Biochemist: What are the two sequences?

Structural biologist: The target is a thioredoxin domain-containing protein, possibly just one domain of it: MKYLVTTLLFLLSTASTTIPNLEERPNLCNDDICVIQFNAGFNAANEVKWLNNLTDCSTATVDIMEDPSLPQDYKIVVVPTILILEDGAEVARFQANIMMSMEATQQEVQESIDEIIMSKF

The starting design is a 68-residue minibinder: SEREKNNGMAQFVKNQAEAAAKDADKEEARETLKTFEELLEFLKKNPVDEELLEEVEAAVQAVRDKAQ

This is the structural model for those sequences.
Amino acid sequence: MKYLVTTLLFLLSTASTTIPNLEERPNLCNDDICVIQFNAGFNAANEVKWLNNLTDCSTATVDIMEDPSLPQDYKIVVVPTILILEDGAEVARFQANIMMSMEATQQEVQESIDEIIMSKF
Amino acid sequence: SEREKNNGMAQFVKNQAEAAAKDADKEEARETLKTFEELLEFLKKNPVDEELLEEVEAAVQAVRDKAQ
Repeated sequence: MKYLVTTLLFLLSTASTTIPNLEERPNLCNDDICVIQFNAGFNAANEVKWLNNLTDCSTATVDIMEDPSLPQDYKIVVVPTILILEDGAEVARFQANIMMSMEATQQEVQESIDEIIMSKF
Repeated sequence: SEREKNNGMAQFVKNQAEAAAKDADKEEARETLKTFEELLEFLKKNPVDEELLEEVEAAVQAVRDKAQ
């Protein structure tokens, strides 16, 4: 009896009142320019490791298997994929090759960030 | 293992192809179809669970139908 009541309250709190608002999905960063790597544990060996070296942006890495709705919303088809978002809108994309290895360099991604910043003025 | 890595990729491709077939318009489906076809061909030539590969094929077919 005690266990059933606890289970019911937990399920009610997780399922009942929150209508998923796609526009309220977690913001992965707080800056105007956000750089997001989508990758997966099955491809950990090919994870882009220089993401934190990028400047004038916030960065995040998303595991596509932990939250399938994010890769669907951004139409990710290969990993790793790096997106540049400006104010929540995709403005650039760098996709891995078919072997799941990123060919874009830190410099190429940083240059894209810098161009976006310069275009604001 | 190689099979487990490829199964993970196959599951991801299936999920994304199903979403594209559901939500994409004709032009969006055409833009993504080439990538889905390349990934499917890769999976066909590598160790992947047979049932999962069949599900991927069906999902990619739905994108083809949308792109038509």

Biochemist: And the site?

Structural biologist: It is a largely hydrophobic stretch of loops. From the binder's first helix, Lys5 and Met9 touch target Met100, Phe12 lies among target Ile64, Met65, Pro71, Ile76, Val77 and Val79, and Gln16 hydrogen-bonds to the target backbone at Pro71 and Ile76. The second helix covers target Val77, Ile98 and Met99. All the structures and binding effects here are computed, so however plausible they seem, none is a measurement.

Biochemist: Round one mutates the binder's phenylalanine 12 to tyrosine and alanine 19 to serine. What happens?

Structural biologist: The variant is predicted to bind worse, so the start remains the incumbent, our best design so far. No reliable pose emerges, but the added hydroxyl may be hard to bury among Phe12's nonpolar neighbors. Serine, replacing an alanine against target Gln72, could also contribute.

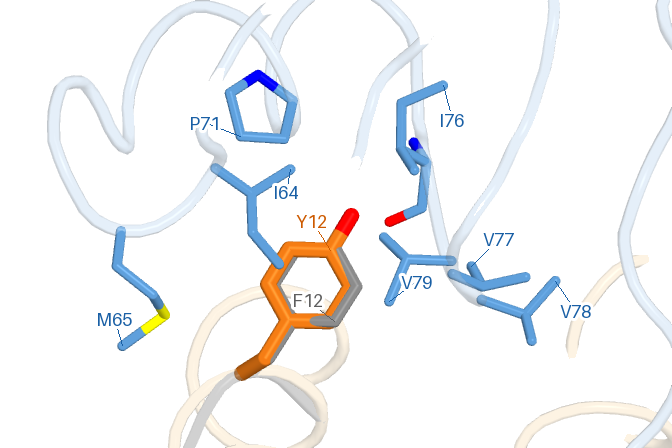
Phenylalanine 12 to tyrosine, overlaid on the earlier pose near target Ile64, Met65 and Val77, with the old side chain gray, the new one orange and target residues blue. These views use one predicted model apiece and draw its polar contacts as dashes; a bond that most other predictions lack is treated as absent in the text.

Biochemist: What about asparagine 15 to serine with phenylalanine 36 to tyrosine?

Structural biologist: That pair is predicted to be beneficial and becomes the incumbent. Position 15 still only grazes target Gln72, and the ring at 36 still rests on target Val77, so the contacts don't explain the gain.

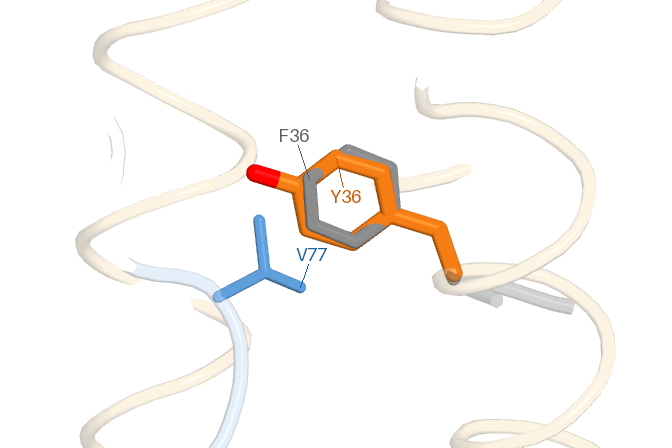
Phenylalanine 36 to tyrosine, beside target Val77.

Biochemist: Lysine 5 to valine and glutamine 16 to histidine?

Structural biologist: This is predicted to bind far worse, with no dependable placement. Valine may be too short to reach target Met100 as lysine does, and histidine's rigid ring may not reproduce glutamine's hydrogen bonds to the target backbone.

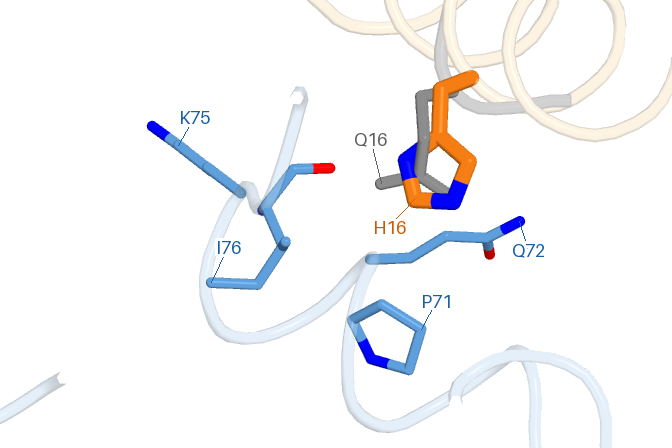
Glutamine 16 to histidine, with target Pro71, Gln72 and Ile76.

Biochemist: Round four has glycine 8 to tryptophan, phenylalanine 12 to methionine and tyrosine 36 to valine.

Structural biologist: Together they are predicted to be strongly deleterious. The new contacts are uncertain, but the aromatic rings against target Val77 are gone, and a bulky indole replaces a glycine that just brushes target Phe42. Lost packing and crowding are both plausible.

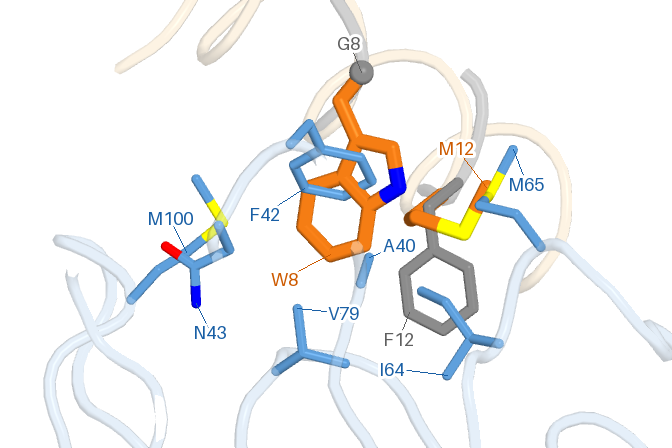
Phenylalanine 12 to methionine and glycine 8 to tryptophan, overlaid on the earlier pose near target Phe42, Ile64 and Met65.

Biochemist: How do lysine 5 to serine, glycine 8 to proline and glutamate 38 to glutamine fare?

Structural biologist: They are predicted to bind worse, and the pose is unresolved. Serine probably gives up the contact with target Met100, while proline, lacking a backbone NH, could distort the first helix. Glu38 hardly meets target Ile98, so its role is unclear.

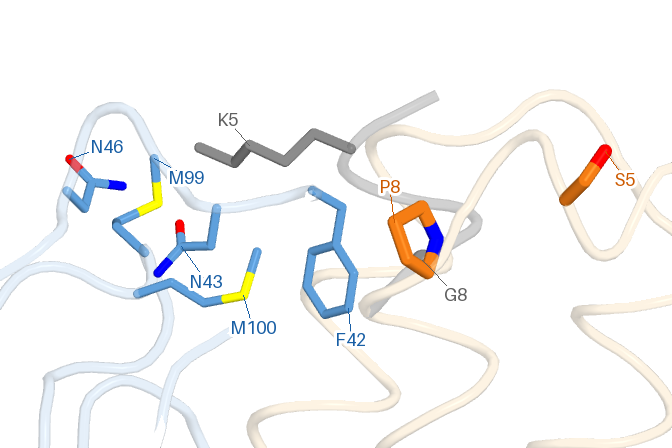
Lysine 5 to serine and glycine 8 to proline, overlaid on the earlier pose near target Phe42 and Met100.

Biochemist: And lysine 5 to leucine, glutamine 16 to lysine and glutamate 38 to leucine?

Structural biologist: That combination is predicted to bind much worse, without a trustworthy pose. Leucines might seem suited to target Met100 and Ile98, but any benefit is hidden. Lysine at 16 swaps a neutral amide, which can donate and accept hydrogen bonds, for a charged donor that may fit the target backbone poorly.

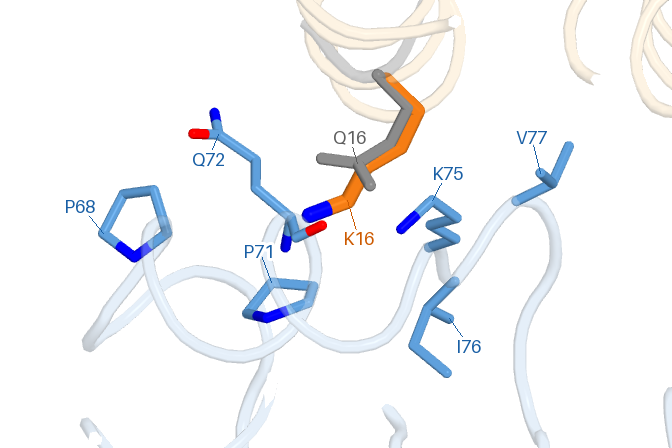
Glutamine 16 to lysine, overlaid on the earlier pose near target Pro71, Gln72 and Ile76.

Biochemist: Next come methionine 9 to leucine and glutamate 28 to tyrosine.

Structural biologist: The pair is predicted to be deleterious. With no clear pose, I can only infer why. Branched leucine may fit against target Phe42 and Met100 less well than flexible methionine, and tyrosine removes a negative charge beside target Lys75.

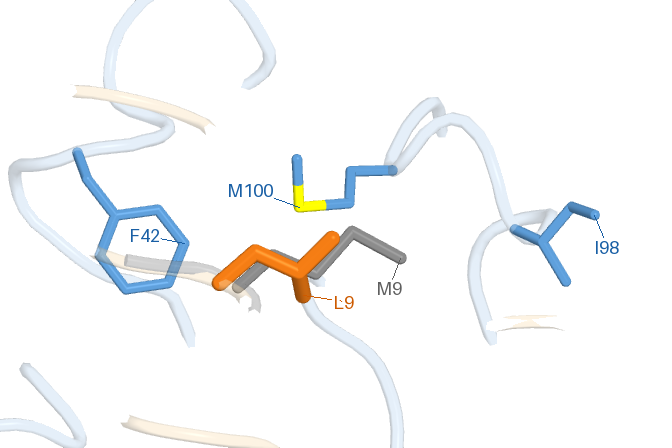
Methionine 9 to leucine, with target Phe42, Ile98 and Met100.

Biochemist: Glycine 8 to serine, glutamate 28 to arginine and leucine 39 to arginine?

Structural biologist: This variant is predicted to bind far worse and cannot be placed with confidence. Leu39 lies against target Val77 and Ile98, an oily spot for a charge, and Arg28 could repel target Lys75. Serine's effect, near target Phe42, can't be separated out.

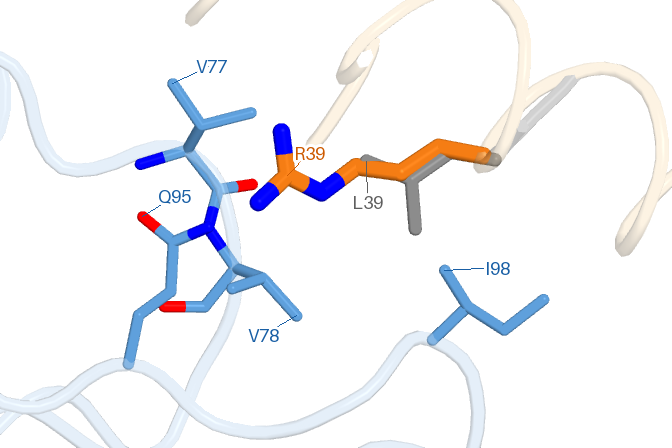
Leucine 39 to arginine, overlaid on the earlier pose near target Val77, Val78 and Ile98.

Biochemist: Round nine is methionine 9 to arginine, phenylalanine 12 to alanine and glutamate 38 to arginine.

Structural biologist: The set is predicted to be heavily deleterious, and its pose is uncertain. Alanine's methyl can hardly fill the ring's space beside target Ile64 and Ile76, while Arg9 brings charge to where methionine meets target Phe42 and Met100.

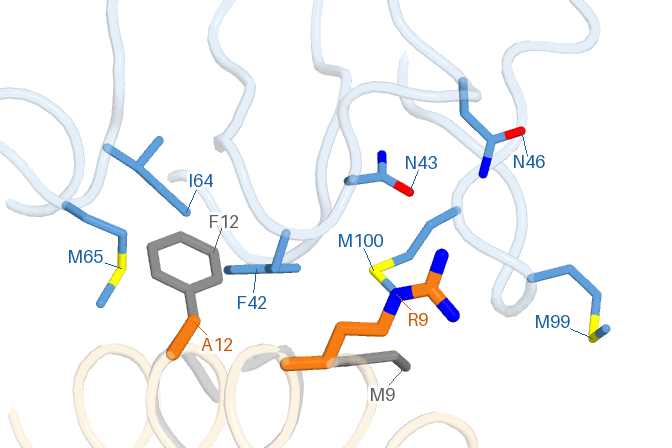
Phenylalanine 12 to alanine and methionine 9 to arginine, overlaid on the earlier pose near target Phe42, Ile64 and Met100.

Biochemist: What if methionine 9 to arginine comes with phenylalanine 12 to serine and phenylalanine 42 to glutamate?

Structural biologist: That too is predicted to bind far worse, with no settled arrangement. The binder's own Phe42 covers target Ile98 and Met99, so every mutation here turns a hydrophobic contact residue polar or charged. Such groups are costly to strip of water against a nonpolar surface.

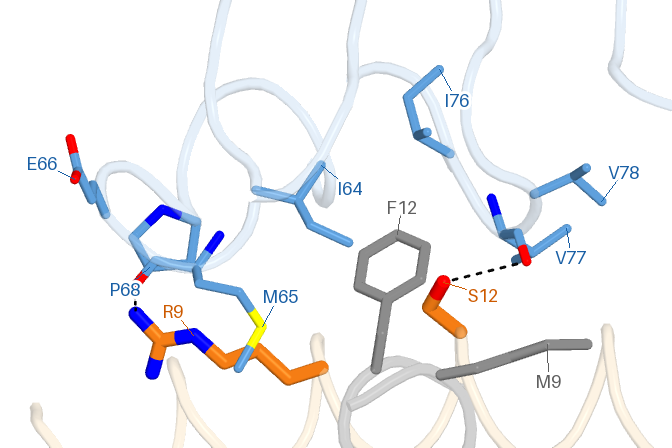
Phenylalanine 12 to serine and methionine 9 to arginine, with target Ile64, Met65 and Val77.

Biochemist: Glycine 8 to phenylalanine and glutamine 16 to asparagine?

Structural biologist: These are predicted to be deleterious, again without a reliable pose. Asparagine keeps the amide but is a carbon shorter, so it may fall short of the target backbone. The new ring could also crowd target Phe42.

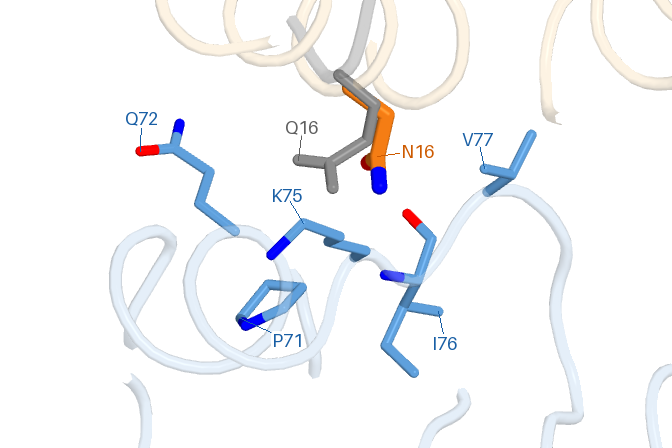
Glutamine 16 to asparagine, overlaid on the earlier pose near target Pro71, Gln72 and Ile76.

Biochemist: Round twelve brings lysine 5 to arginine, glutamate 27 to glycine and tyrosine 36 to phenylalanine.

Structural biologist: This design is predicted to bind far better and becomes the incumbent. Where lysine touches target Met100, arginine lies against target Phe42 and hydrogen-bonds to target Asn43; its flat guanidinium suits both an aromatic and an amide neighbor. The pose shifts, so Phe12 gains target Phe42, Met65 and Met100, while both it and Gln16 leave target Pro71. Position 36 stays on target Val77, and 27 has no stable contact before or after. Arginine is a tempting explanation, but it isn't tested alone.

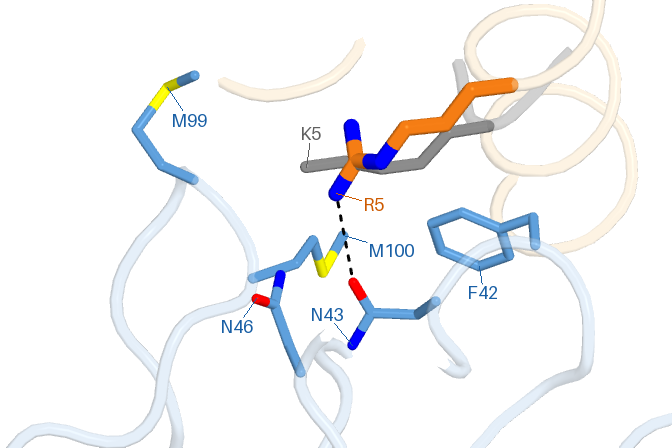
Lysine 5 to arginine, with target Phe42, Asn43 and Met100.

Biochemist: Now phenylalanine 12 to leucine, glutamine 16 to alanine and glutamate 28 to leucine?

Structural biologist: They are predicted to be strongly deleterious and give no credible pose. Leucine is hydrophobic but may be too small to span Phe12's pocket. Alanine's side chain cannot hydrogen-bond to target Ile76, and the lightly held Glu28 loses its charge near target Lys75.

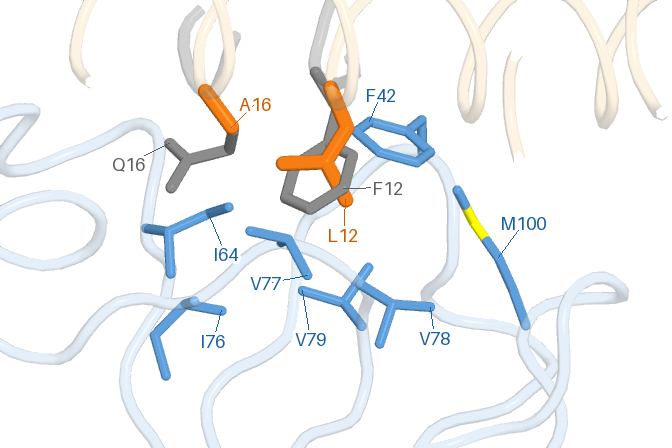
Phenylalanine 12 to leucine and glutamine 16 to alanine, with target Phe42, Ile76 and Val77.

Biochemist: Aspartate 23 to glutamate, glutamate 28 to aspartate and phenylalanine 36 to asparagine?

Structural biologist: The variant is predicted to bind much worse. Asp28 does turn a glancing contact with target Lys75 into a salt bridge, but Asn36 lets go of target Val77, and position 23 loses its faint touch on target Gln72 and Lys75. Phe12 also loses target Val79 and Met100, and Ser15 loses target Met65. An ion pair apparently doesn't make up for that much packing.

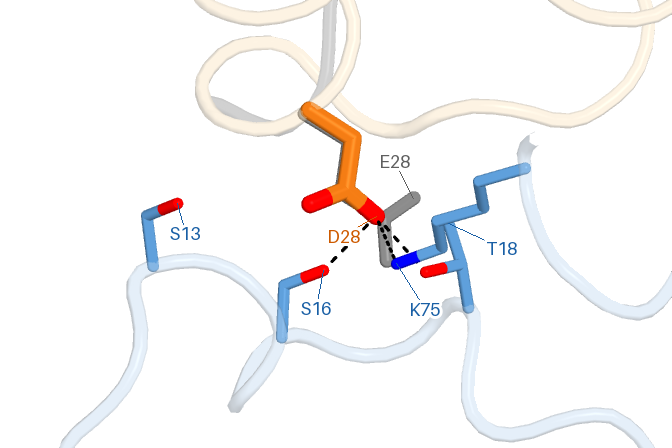
Glutamate 28 to aspartate near target Lys75, with the old binder laid onto the new pose.

Biochemist: What of serine 15 to asparagine with glutamate 18 to glutamine?

Structural biologist: It is predicted to bind better and is carried forward as the incumbent. Serine and asparagine both rest against target Met65, and position 18 has no lasting target contact either way. The contacts leave this gain unexplained.

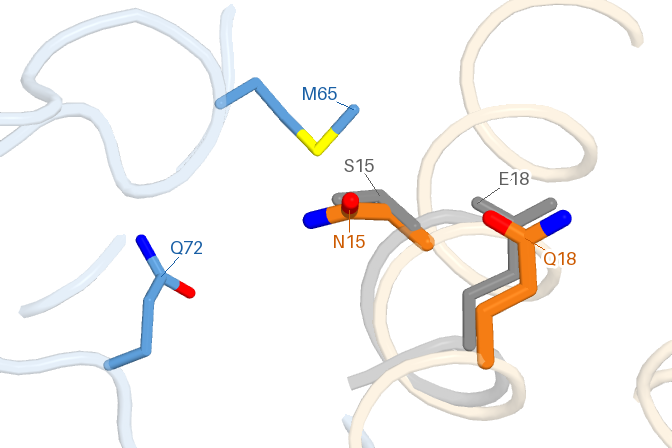
Serine 15 to asparagine and glutamate 18 to glutamine, with target Met65 and Gln72.

Biochemist: Phenylalanine 12 to alanine and glutamine 16 to arginine?

Structural biologist: That is predicted to be severely deleterious, and no firm pose remains. Alanine probably leaves the central pocket empty, and arginine may be too long to copy Gln16's hydrogen bonds, now to the backbone of target Asp73 and Ile76.

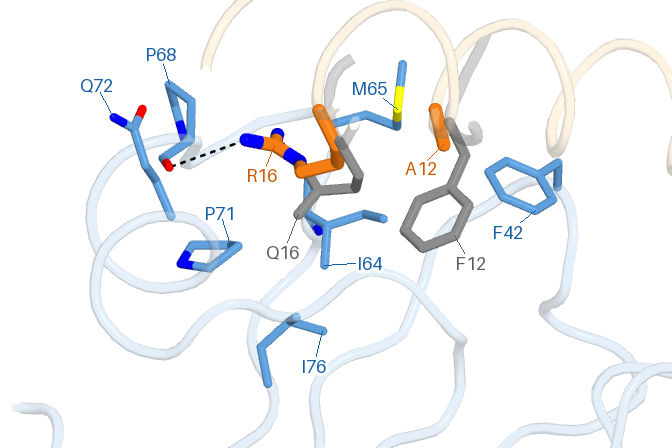
Phenylalanine 12 to alanine and glutamine 16 to arginine, with target Phe42, Ile64 and Ile76.

Biochemist: Round seventeen has arginine 5 to isoleucine, threonine 32 to lysine and phenylalanine 36 to tyrosine.

Structural biologist: The design is predicted to bind far worse, with its position in doubt. Isoleucine's side chain cannot hydrogen-bond to target Asn43, and lysine replaces a compact threonine against target Lys75 and Val77, risking repulsion. Tyr36 belongs to an earlier incumbent, so it seems the less likely cause.

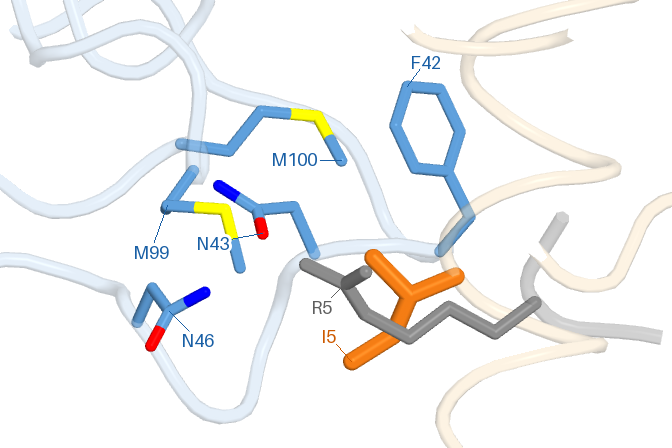
Arginine 5 to isoleucine, with target Phe42, Asn43 and Met100.

Biochemist: Asparagine 15 to methionine and alanine 19 to methionine?

Structural biologist: The pair is predicted to be strongly deleterious. Position 15 keeps target Met65, and 19 goes from skimming target Tyr74 to lying against target Pro68 and Gln72. But the binder shifts: Arg5 trades its hydrogen bond to target Asn43 for contact with target Met100, and Phe12 trades target Val78 and Val79 for Pro71, while Met9 picks up target Val78. The added bulk may push the helix out of a better seat.

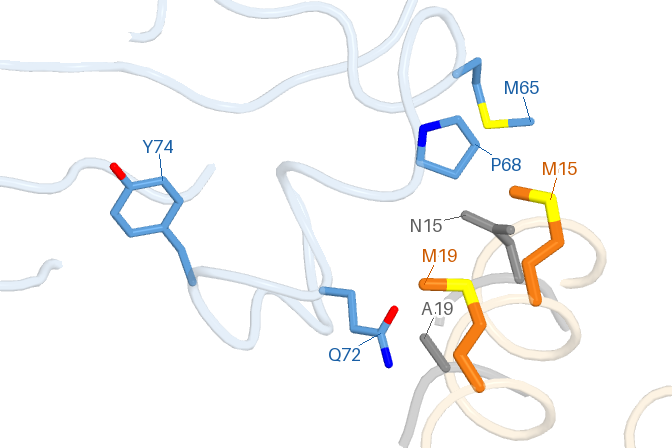
Alanine 19 to methionine and asparagine 15 to methionine, with target Met65, Pro68 and Gln72.

Biochemist: And alanine 19 to glycine with phenylalanine 42 to tryptophan?

Structural biologist: This is predicted to bind far worse, with no convincing pose. Glycine may loosen the first helix near target Tyr74, and tryptophan may be too large for the place the binder's Phe42 holds against target Met99.

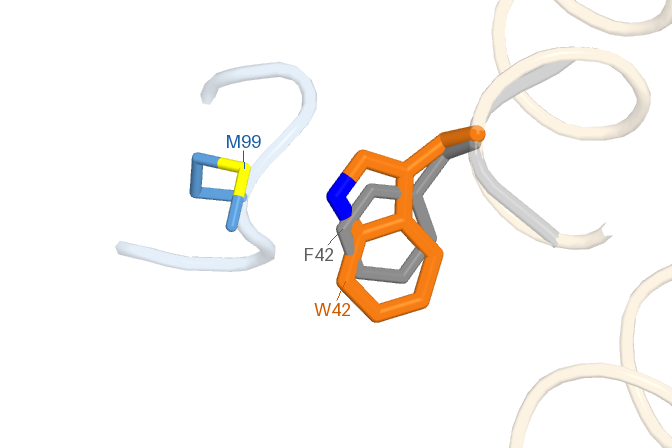
Phenylalanine 42 to tryptophan, overlaid on the earlier pose beside target Met99.

Biochemist: Which design comes out best overall?

Structural biologist: The one from round fifteen, which is predicted to bind far better than the start and has a confidently modelled interface: SERERNNGMAQFVKNQAQAAAKDADKGEARETLKTFEELLEFLKKNPVDEELLEEVEAAVQAVRDKAQ

Its net mutations are lysine 5 to arginine, glutamate 18 to glutamine and glutamate 27 to glycine, since both changes from round two are reversed.

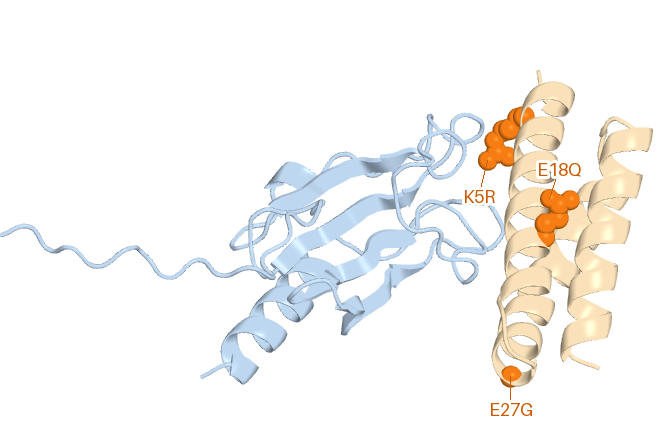
The final complex, with the target pale blue, the binder pale orange and side chains that differ from the start as orange spheres.

Biochemist: So what does this target want from a binder?

Structural biologist: The predictions favor a hydrophobic center with well-placed polar groups around it. On the first helix, that means Phe12 amid target Phe42, Ile64, Met65, Ile76 through Val79 and Met100, with flexible Met9 alongside. Arg5 reaches target Phe42 and Asn43, and Gln16's amide meets the target backbone. On the second helix, they favor an aromatic ring at 36 on target Val77, and hydrophobic Leu39 and Phe42 over target Ile98 through Met100. An acid at 28 suits target Lys75, and Glu28 also hydrogen-bonds to target Tyr74.

They disfavor replacing Phe12 or Gln16, putting charge into the hydrophobic contacts, placing positive residues beside target Lys75, and adding bulk at binder positions 8, 19 or 42. Because every round combines mutations, each of these preferences is an inference from the overall pattern.